Refining a nanobody against an SCP2 domain

The target is an SCP2 sterol-binding domain-containing protein from an Alphaproteobacteria bacterium: MTLDTLIARFQDKLKTHPDFRATVKFDLGADGILLVDSTSRPGKVAAQDGEAQLTLTLAKDLLLGFMAGTKDPNVAYLTGKLKVKGPMGLAMKLNALLED

The starting nanobody, numbered sequentially along its chain: QVQLVESGGGSVQAGGSLRLSCAASGSLDGADYLGWFRQAPGKEREGVAALRKSDGSQYYANSVKGRFTVSLDNAKNTVYLQMNSLKPEDTALYYCAALKTDAGRRYTLPEEIYWGQGTQVTVSA

Predicted starting complex, target first:
């Protein structure tokens, strides 16, 4: 899955989750950075760096696994494959964007 | 509410072993995962090993696989981390953690984390 496909998927998720209001960054290392900014409507998703309330650092394939339901974010976090900087309460709200 | 208290840290030479204990006071019923994190000077806290309470599955960071073993003694309400073949790179403050997730949803990020105070492990060359 390319970054453009991830962007489109997160944009679709923002449309169906209007109560999610935050700035979240996905740092995918060599695959780039996705910035999800839903503090205003319509929410915006772009392949760019920026300031964010919550930063998730993980491999792209791991993020794809979360969204496909084949990888457990708790296991990834507990084993260092996922790093989370920011409030964990905000991370809980991100769960709705990661499911499909 | 659960309180977590770690013990068993100390200084050891490379190749040595240590066993960390994490005693929980209060009920662990709300926690879905039990695990260990570590934080070395100048680095972010990182997950090391974990146990899923529902089925006892164990998970490890790649850097510790084959050397560390996590376990739970339900009767003592205590989580252990057996650390063998220790390396200087394992030097860190080790934290016990209990992770609560949304019980109605599988494969979600943690909702709440309870942390211990940490216990220092120092491995000299």
């Amino acid at each position: 899955m390319t970054l453009d496909t991830l962007i489109a998927r997160f944009q679709d998720k923002l449309k169906t989750h209007p109560d999610f209001r935050a700035t979240v960054k996905f740092d995918l290392g060599a695959d780039g950075i996705l910035l999800v900014d839903s503090t205003s409507r319509p929410g915006k998703v772009a392949a760019q760096d920026g300031e964010a309330q919550l930063t998730l650092t993980l491999a792209k394939d791991l993020l794809l696994g979360f969204m496909a339901g084949t990888k457990d974010p708790n296991v990834a976090y507990l084993t260092g494959k996922l790093k989370v900087k920011g409030p964990m309460g905000l991370a809980m709200k991100l769960n709705a964007l990661l499911e499909d | 509410q659960v309180q977590l208290v770690e013990s068993g840290g100390g200084s050891v030479q490379a190749g040595g072993s240590l066993r960390l204990s994490c005693a929980a006071s209060g009920s662990l019923d709300g926690a879905d995962y039990l695990g260990w994190f570590r934080q070395a000077p100048g680095k972010e806290r990182e997950g090391v090993a974990a146990l899923r309470k529902s089925d006892g599955s164990q998970y490890y960071a790649n850097s510790v696989k084959g050397r560390f073993t996590v376990s739970l003694d339900n009767a003592k309400n205590t989580v252990y981390l057996q650390m063998n073949s220790l390396k200087p790179e394992d030097t860190a403050l080790y934290y016990c953690a209990a992770l609560k997730t949304d019980a109605g949803r599988r494969y979600t990020l943690p909702e709440e984390i309870y942390w211990g105070q940490g216990t220092q492990v120092t491995v000299s060359a």

All structures and binding outcomes here are computational predictions, and none comes from an assay.

Problem. The first candidate carries the binder replacements A31I+D32S+T101S+T108S. A31 and D32 in CDR1 make no steady contact. In CDR3, T101 grazes target N74, while T108 bonds to it through the backbone and rests on target N95. Is this bad news for binding?

Solution. No, the prediction is neutral, and the starting design remains the parent sequence. S101 gains a hydrogen bond to target N74 and S108 keeps threonine's contacts, with no evident net benefit.

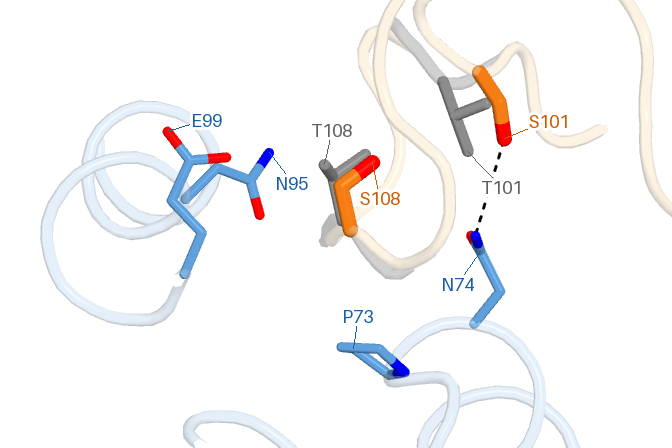
T108S and T101S near target N74 and N95, with old side chains gray, new ones orange and target residues blue. Only one of the repeated predictions is pictured each time, with dashes for its possible hydrogen bonds; the text goes by what most predictions agree on, which may be fewer bonds.

Problem. Binder Y33 in CDR1 hydrogen-bonds to target D72 and lies against N74, V75 and L78. How does binding shift, if at all, with Y33H?

Solution. Predicted binding shifts upward, and this becomes the parent sequence. H33 keeps the bond and packs against target D72 and N74, while binder A49 gains a backbone hydrogen bond to target L78. The smaller polar ring may let the surfaces settle closer.

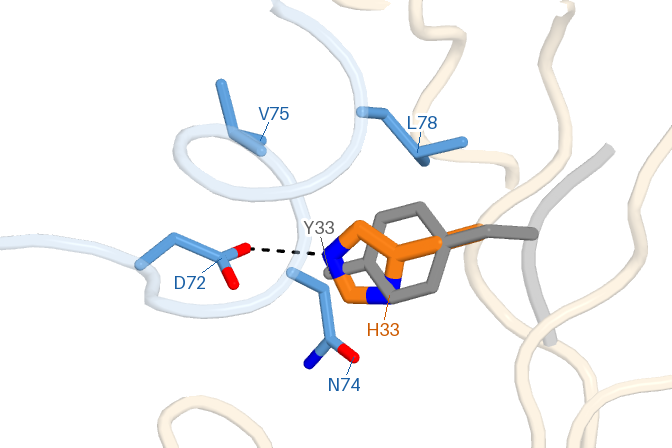
Y33H beside target D72, N74, V75 and L78.

Problem. Binder D29 in CDR1 has no lasting contact. Could D29S cost the binder some grip?

Solution. No, the modelled grip stays about the same, and the parent sequence stands. Serine is also out of contact, so this charge probably matters little.

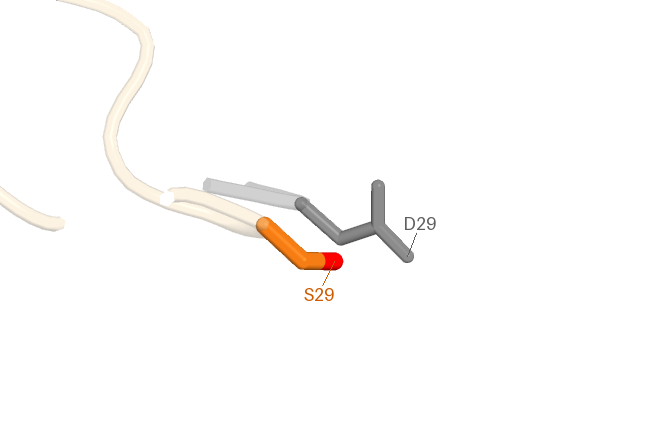
D29S, with no target residue close enough to draw.

Problem. Binder G30 is off the interface. In CDR3, T108 contacts target N74 and N95, L109 meets P73, A91, L94 and N95, and I113 covers Y77 and M88. Should we expect G30D+T108G+L109F+I113V to boost binding?

Solution. Yes, a boost is predicted, and all four enter the parent sequence. F109 reaches target L56, F66, P73, L82, A91, N95 and L98, keeping a backbone bond to N95. G108 retains only the N74 bond, V113 only the M88 contact, and D30 touches nothing. Binder D102 newly engages target M92 and N95. An aromatic ring filling a hydrophobic pocket is a plausible cause, though no replacement is isolated.

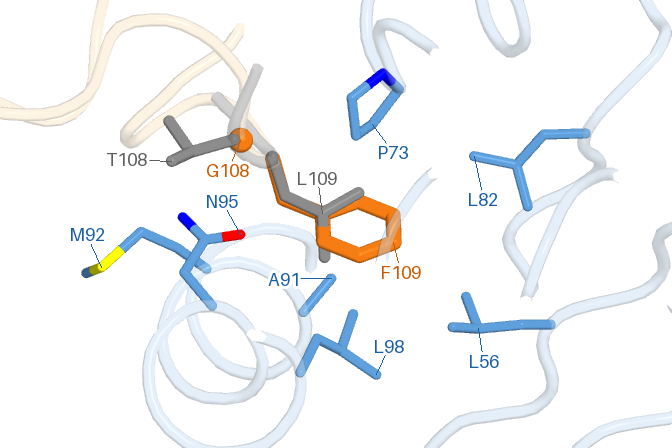
L109F and T108G among target L56, P73, L82, A91 and L98.

Problem. Binder G35 grazes target L78, and A50 in CDR2 sits against it. Binder R52 and R105 form salt bridges with target D72 and E99 respectively. Would G35T+A50D+R52K+R105Y destabilise the complex?

Solution. Yes, severely, according to the prediction, so the parent sequence stays. No reliable pose emerges, leaving no contacts to interpret. Burying aspartate against hydrophobic target L78 could be costly, but any of the four may contribute.

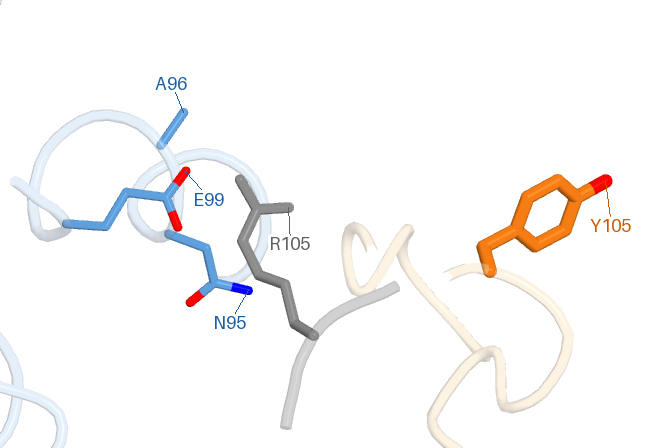
R105Y near target N95, A96 and E99, with the candidate laid onto the earlier pose.

Problem. Binder D29 and K100 have no steady partner, and E111 in CDR3 only brushes target G89 and M92. Is D29S+K100R+E111K bad news for binding?

Solution. Yes, predicted binding suffers badly, and the candidate is dropped. S29 and R100 stay out of contact, K111 skims target M92, and binder D102 loses target M92 and N95. Altered charges might rearrange CDR3, but the contacts hardly explain so large a fall.

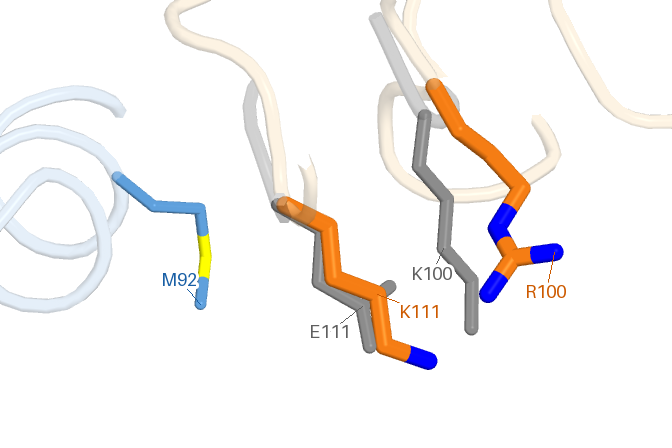
E111K and K100R, shown with target M92.

Problem. Binder H33 bonds to target D72 and packs against D72 and N74. With CDR3 since remodelled, which way does H33Y move binding?

Solution. Downward, in the prediction, so histidine stays. Y33 rests on target L78 without bonding to D72, and binder R52 loses its salt bridge to D72. New backbone bonds elsewhere do not compensate. The larger ring appears to fit this polar patch less well.

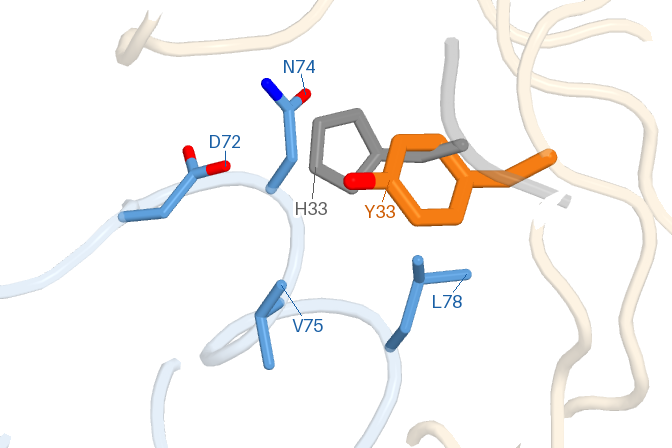
H33Y beside target D72, N74, V75 and L78.

Problem. Binder A31 and D32 lie away from the target, and E111 scarcely reaches target G89 and M92. Could A31I+D32G+E111K loosen the grip?

Solution. No, the modelled grip tightens, giving a new parent sequence. K111 packs against target M92, perhaps through its long aliphatic stem, while I31 and G32 make no steady contact. E111K also appeared in a much poorer candidate, so its companions evidently matter, possibly by shaping the loops.

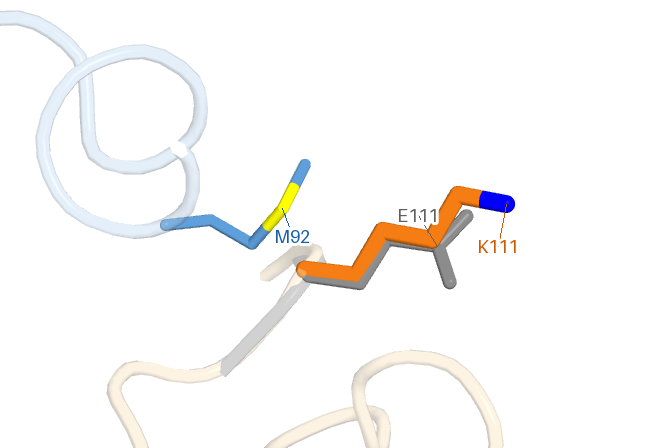
E111K next to target M92.

Problem. Binder Y59 in CDR2 lies on target V75, A97 grazes target L78, G108 bonds to target N74, and P110 rests on target M88. Is a boost likely from Y59W+A97V+G108T+P110L?

Solution. No, a steep decline is predicted, and the parent sequence is kept. W59 adds target T79, V97 packs against L78, L110 adds Y77, and T108 keeps its bond. However, binder A49 loses its backbone bond and D102 loses both partners. Extra bulk, or losing proline's rigidity, may unseat the binder.

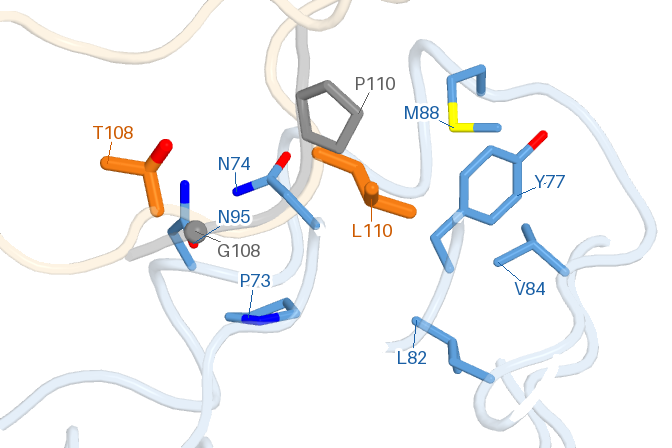
P110L and G108T near target N74, Y77 and M88.

Problem. Binder A50 and L99 both touch target L78, with L99 also on N74. Binder D102 holds target M92 and N95, and Y107 spans target G69 to D72. Would A50I+L99Y+D102S+Y107R make the complex less stable?

Solution. Yes, the modelled complex is much less stable, so none is adopted. I50 adds target N74, but Y99 leaves L78, S102 barely reaches its partners, and R107 keeps only D72. Both backbone bonds to target L78, from binder V48 and A49, disappear. Crowding near L78 and the loss of a flat ring at binder 107 are plausible causes.

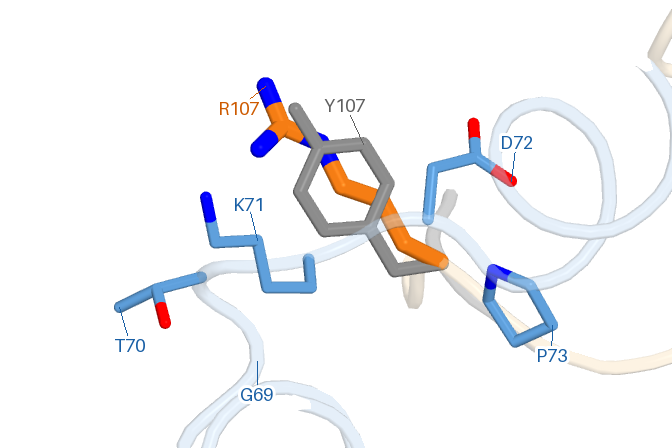
Y107R alongside target G69 to P73.

Problem. Binder H33 engages target D72 and N74, and K111 lies on target M92. A103 and G104 in CDR3 have no steady partners. Does H33Y+A103P+G104S+K111E spell trouble for binding?

Solution. Yes, predicted binding suffers, and the parent sequence holds. Y33 bonds to target D72 and reaches V75 and L78, yet binder R52's salt bridge and A49's backbone bond are lost. E111 only skims target M92, and P103 and S104 touch nothing. This fits the earlier preference for histidine, though the others may share responsibility.

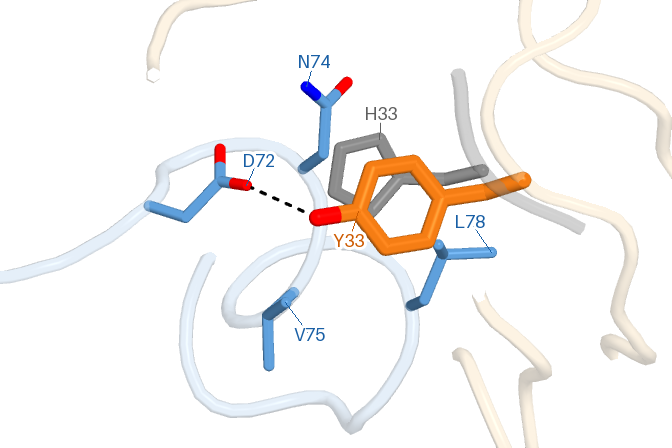
H33Y with target D72, N74, V75 and L78.

Problem. Binder G35 is just within reach of target L78, D102 holds target M92 and N95, and F109 occupies the hydrophobic pocket. How does binding respond to G35M+D102Y+F109M?

Solution. Predicted binding drops sharply, and the candidate is set aside. The pose moves, taking binder F37 from target Y77 and L78 to M88 and M92. M35 presses on target N74 and L78, Y102 bonds to N95, and M109 misses L56, F66 and L82. Added bulk at binder 35 may displace the framework while methionine underfills the pocket.

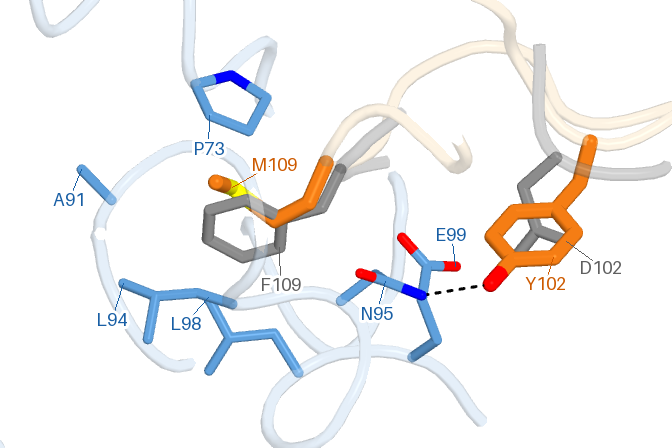
F109M and D102Y near target L94, N95, L98 and E99, with the old binder laid onto the new pose.

Problem. Binder R105 rests on target N95 and pairs with target E99. Could R105Y alone weaken the binder's hold?

Solution. No, the computed hold is about unchanged, and the parent sequence keeps arginine. Y105 lies against target N95, A96 and E99, so packing apparently substitutes for the salt bridge. This replacement alone therefore seems unlikely to explain the earlier loss of a reliable pose.

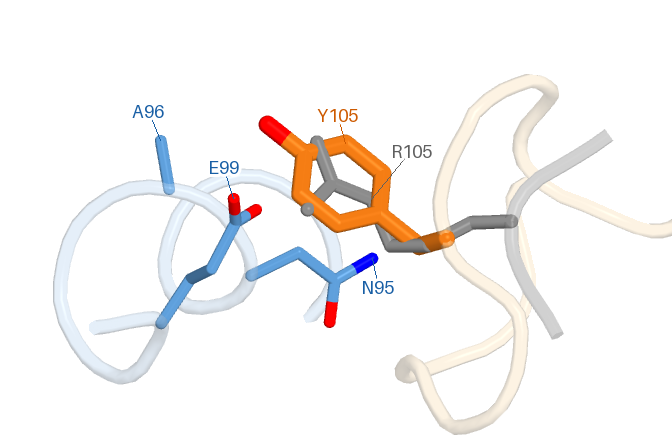
R105Y against target N95, A96 and E99.

Problem. Binder H33 bonds to target D72, G108 bonds to target N74, F109 fills the pocket, and K111 touches target M92. Should H33Y+G108M+F109I+K111V improve binding?

Solution. No, expect a large decline, which leaves the parent sequence in place. Y33 keeps its bond and V111 stays on target M92, but M108 loses the N74 bond and I109 reaches only L94 and N95. Binder D102 also disengages. Short, branched isoleucine probably cannot reach as deep as phenylalanine, though it is not tested alone.

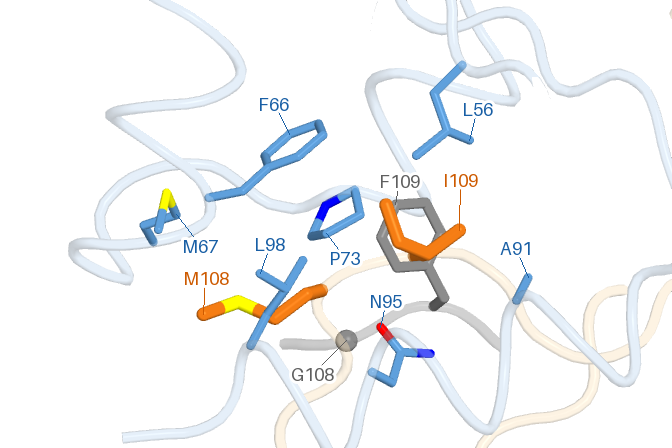
F109I and G108M near target L56, F66, P73 and N95.

Problem. Binder Y59 lies on target V75, D102 holds target M92 and N95, and Y107 covers target G69 to D72. Would you expect Y59I+D102T+Y107L to destabilise the complex?

Solution. Yes, strong destabilisation is predicted, and the parent sequence remains. I59 adds target L78, but T102 loses the N95 bond and L107 covers only G69 and D72. Binder H33 and R52 both lose their polar links to target D72, suggesting that the tyrosines may help align this patch.

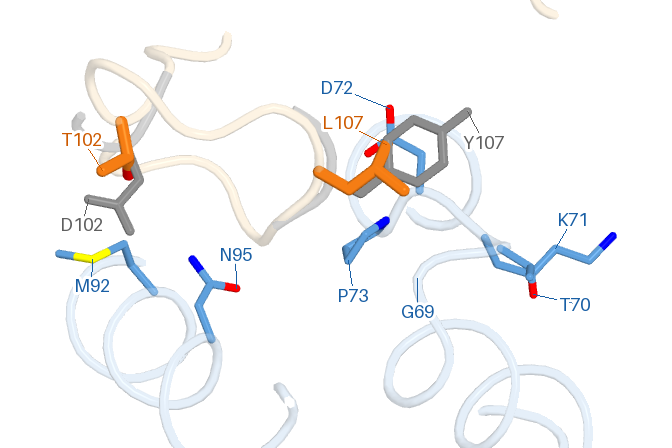
Y107L and D102T near target G69 to P73, M92 and N95.

Problem. Binder L34 in CDR1 makes only glancing contact with target L78. Is L34V bad news for binding?

Solution. No, the predicted effect is neutral, and leucine stays. V34 is equally marginal, as might be expected of a side chain that usually faces the nanobody's core.

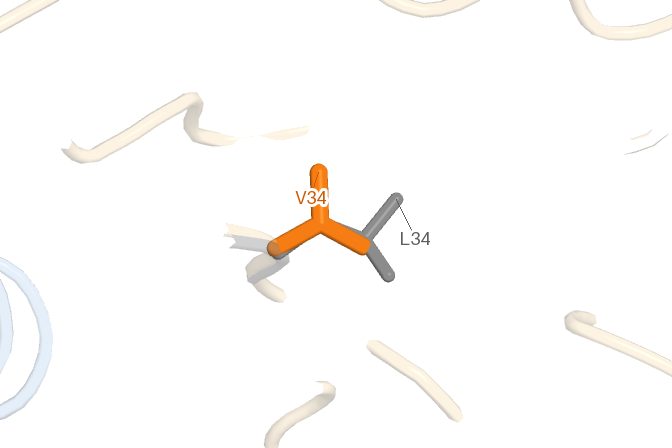
L34V, with no target residue near enough to draw.

The best design carries G30D+A31I+D32G+Y33H+T108G+L109F+E111K+I113V and is predicted to bind far better than the start, with a confidently modelled interface: QVQLVESGGGSVQAGGSLRLSCAASGSLDDIGHLGWFRQAPGKEREGVAALRKSDGSQYYANSVKGRFTVSLDNAKNTVYLQMNSLKPEDTALYYCAALKTDAGRRYGFPKEVYWGQGTQVTVSA

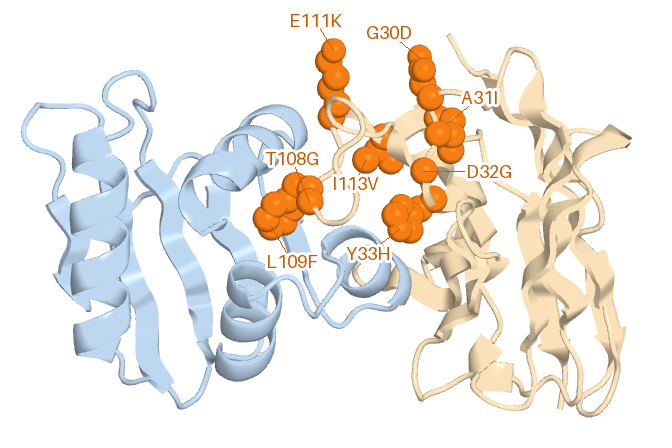
The final complex, with the target pale blue, the binder pale orange and side chains that differ from the start as orange spheres.

Against this target, the predictions favor phenylalanine at binder 109, in the pocket lined by target L56, F66, P73, L82, A91 and L98. Around target D72 they favor binder H33 for a hydrogen bond, R52 for a salt bridge and Y107 for broad packing. The best-supported single choice is histidine over tyrosine at 33, since most others come from combined replacements.

Target L78 appears to want a close approach, with backbone bonds from binder V48 and A49, packing from F37 and L99, and small residues at 35 and 50. Binder Y59 covers target V75. In CDR3, the favored arrangement has G108 bonding to target N74, D102 bonding to N95, K111 on M92, and P110 and V113 on M88. Binder 105 tolerates arginine or tyrosine, and 29 and 34 accept the modest changes tried. The predictions caution against bulk or charge beside target L78, non-aromatic residues at binder 107 and 109, and replacing binder D102.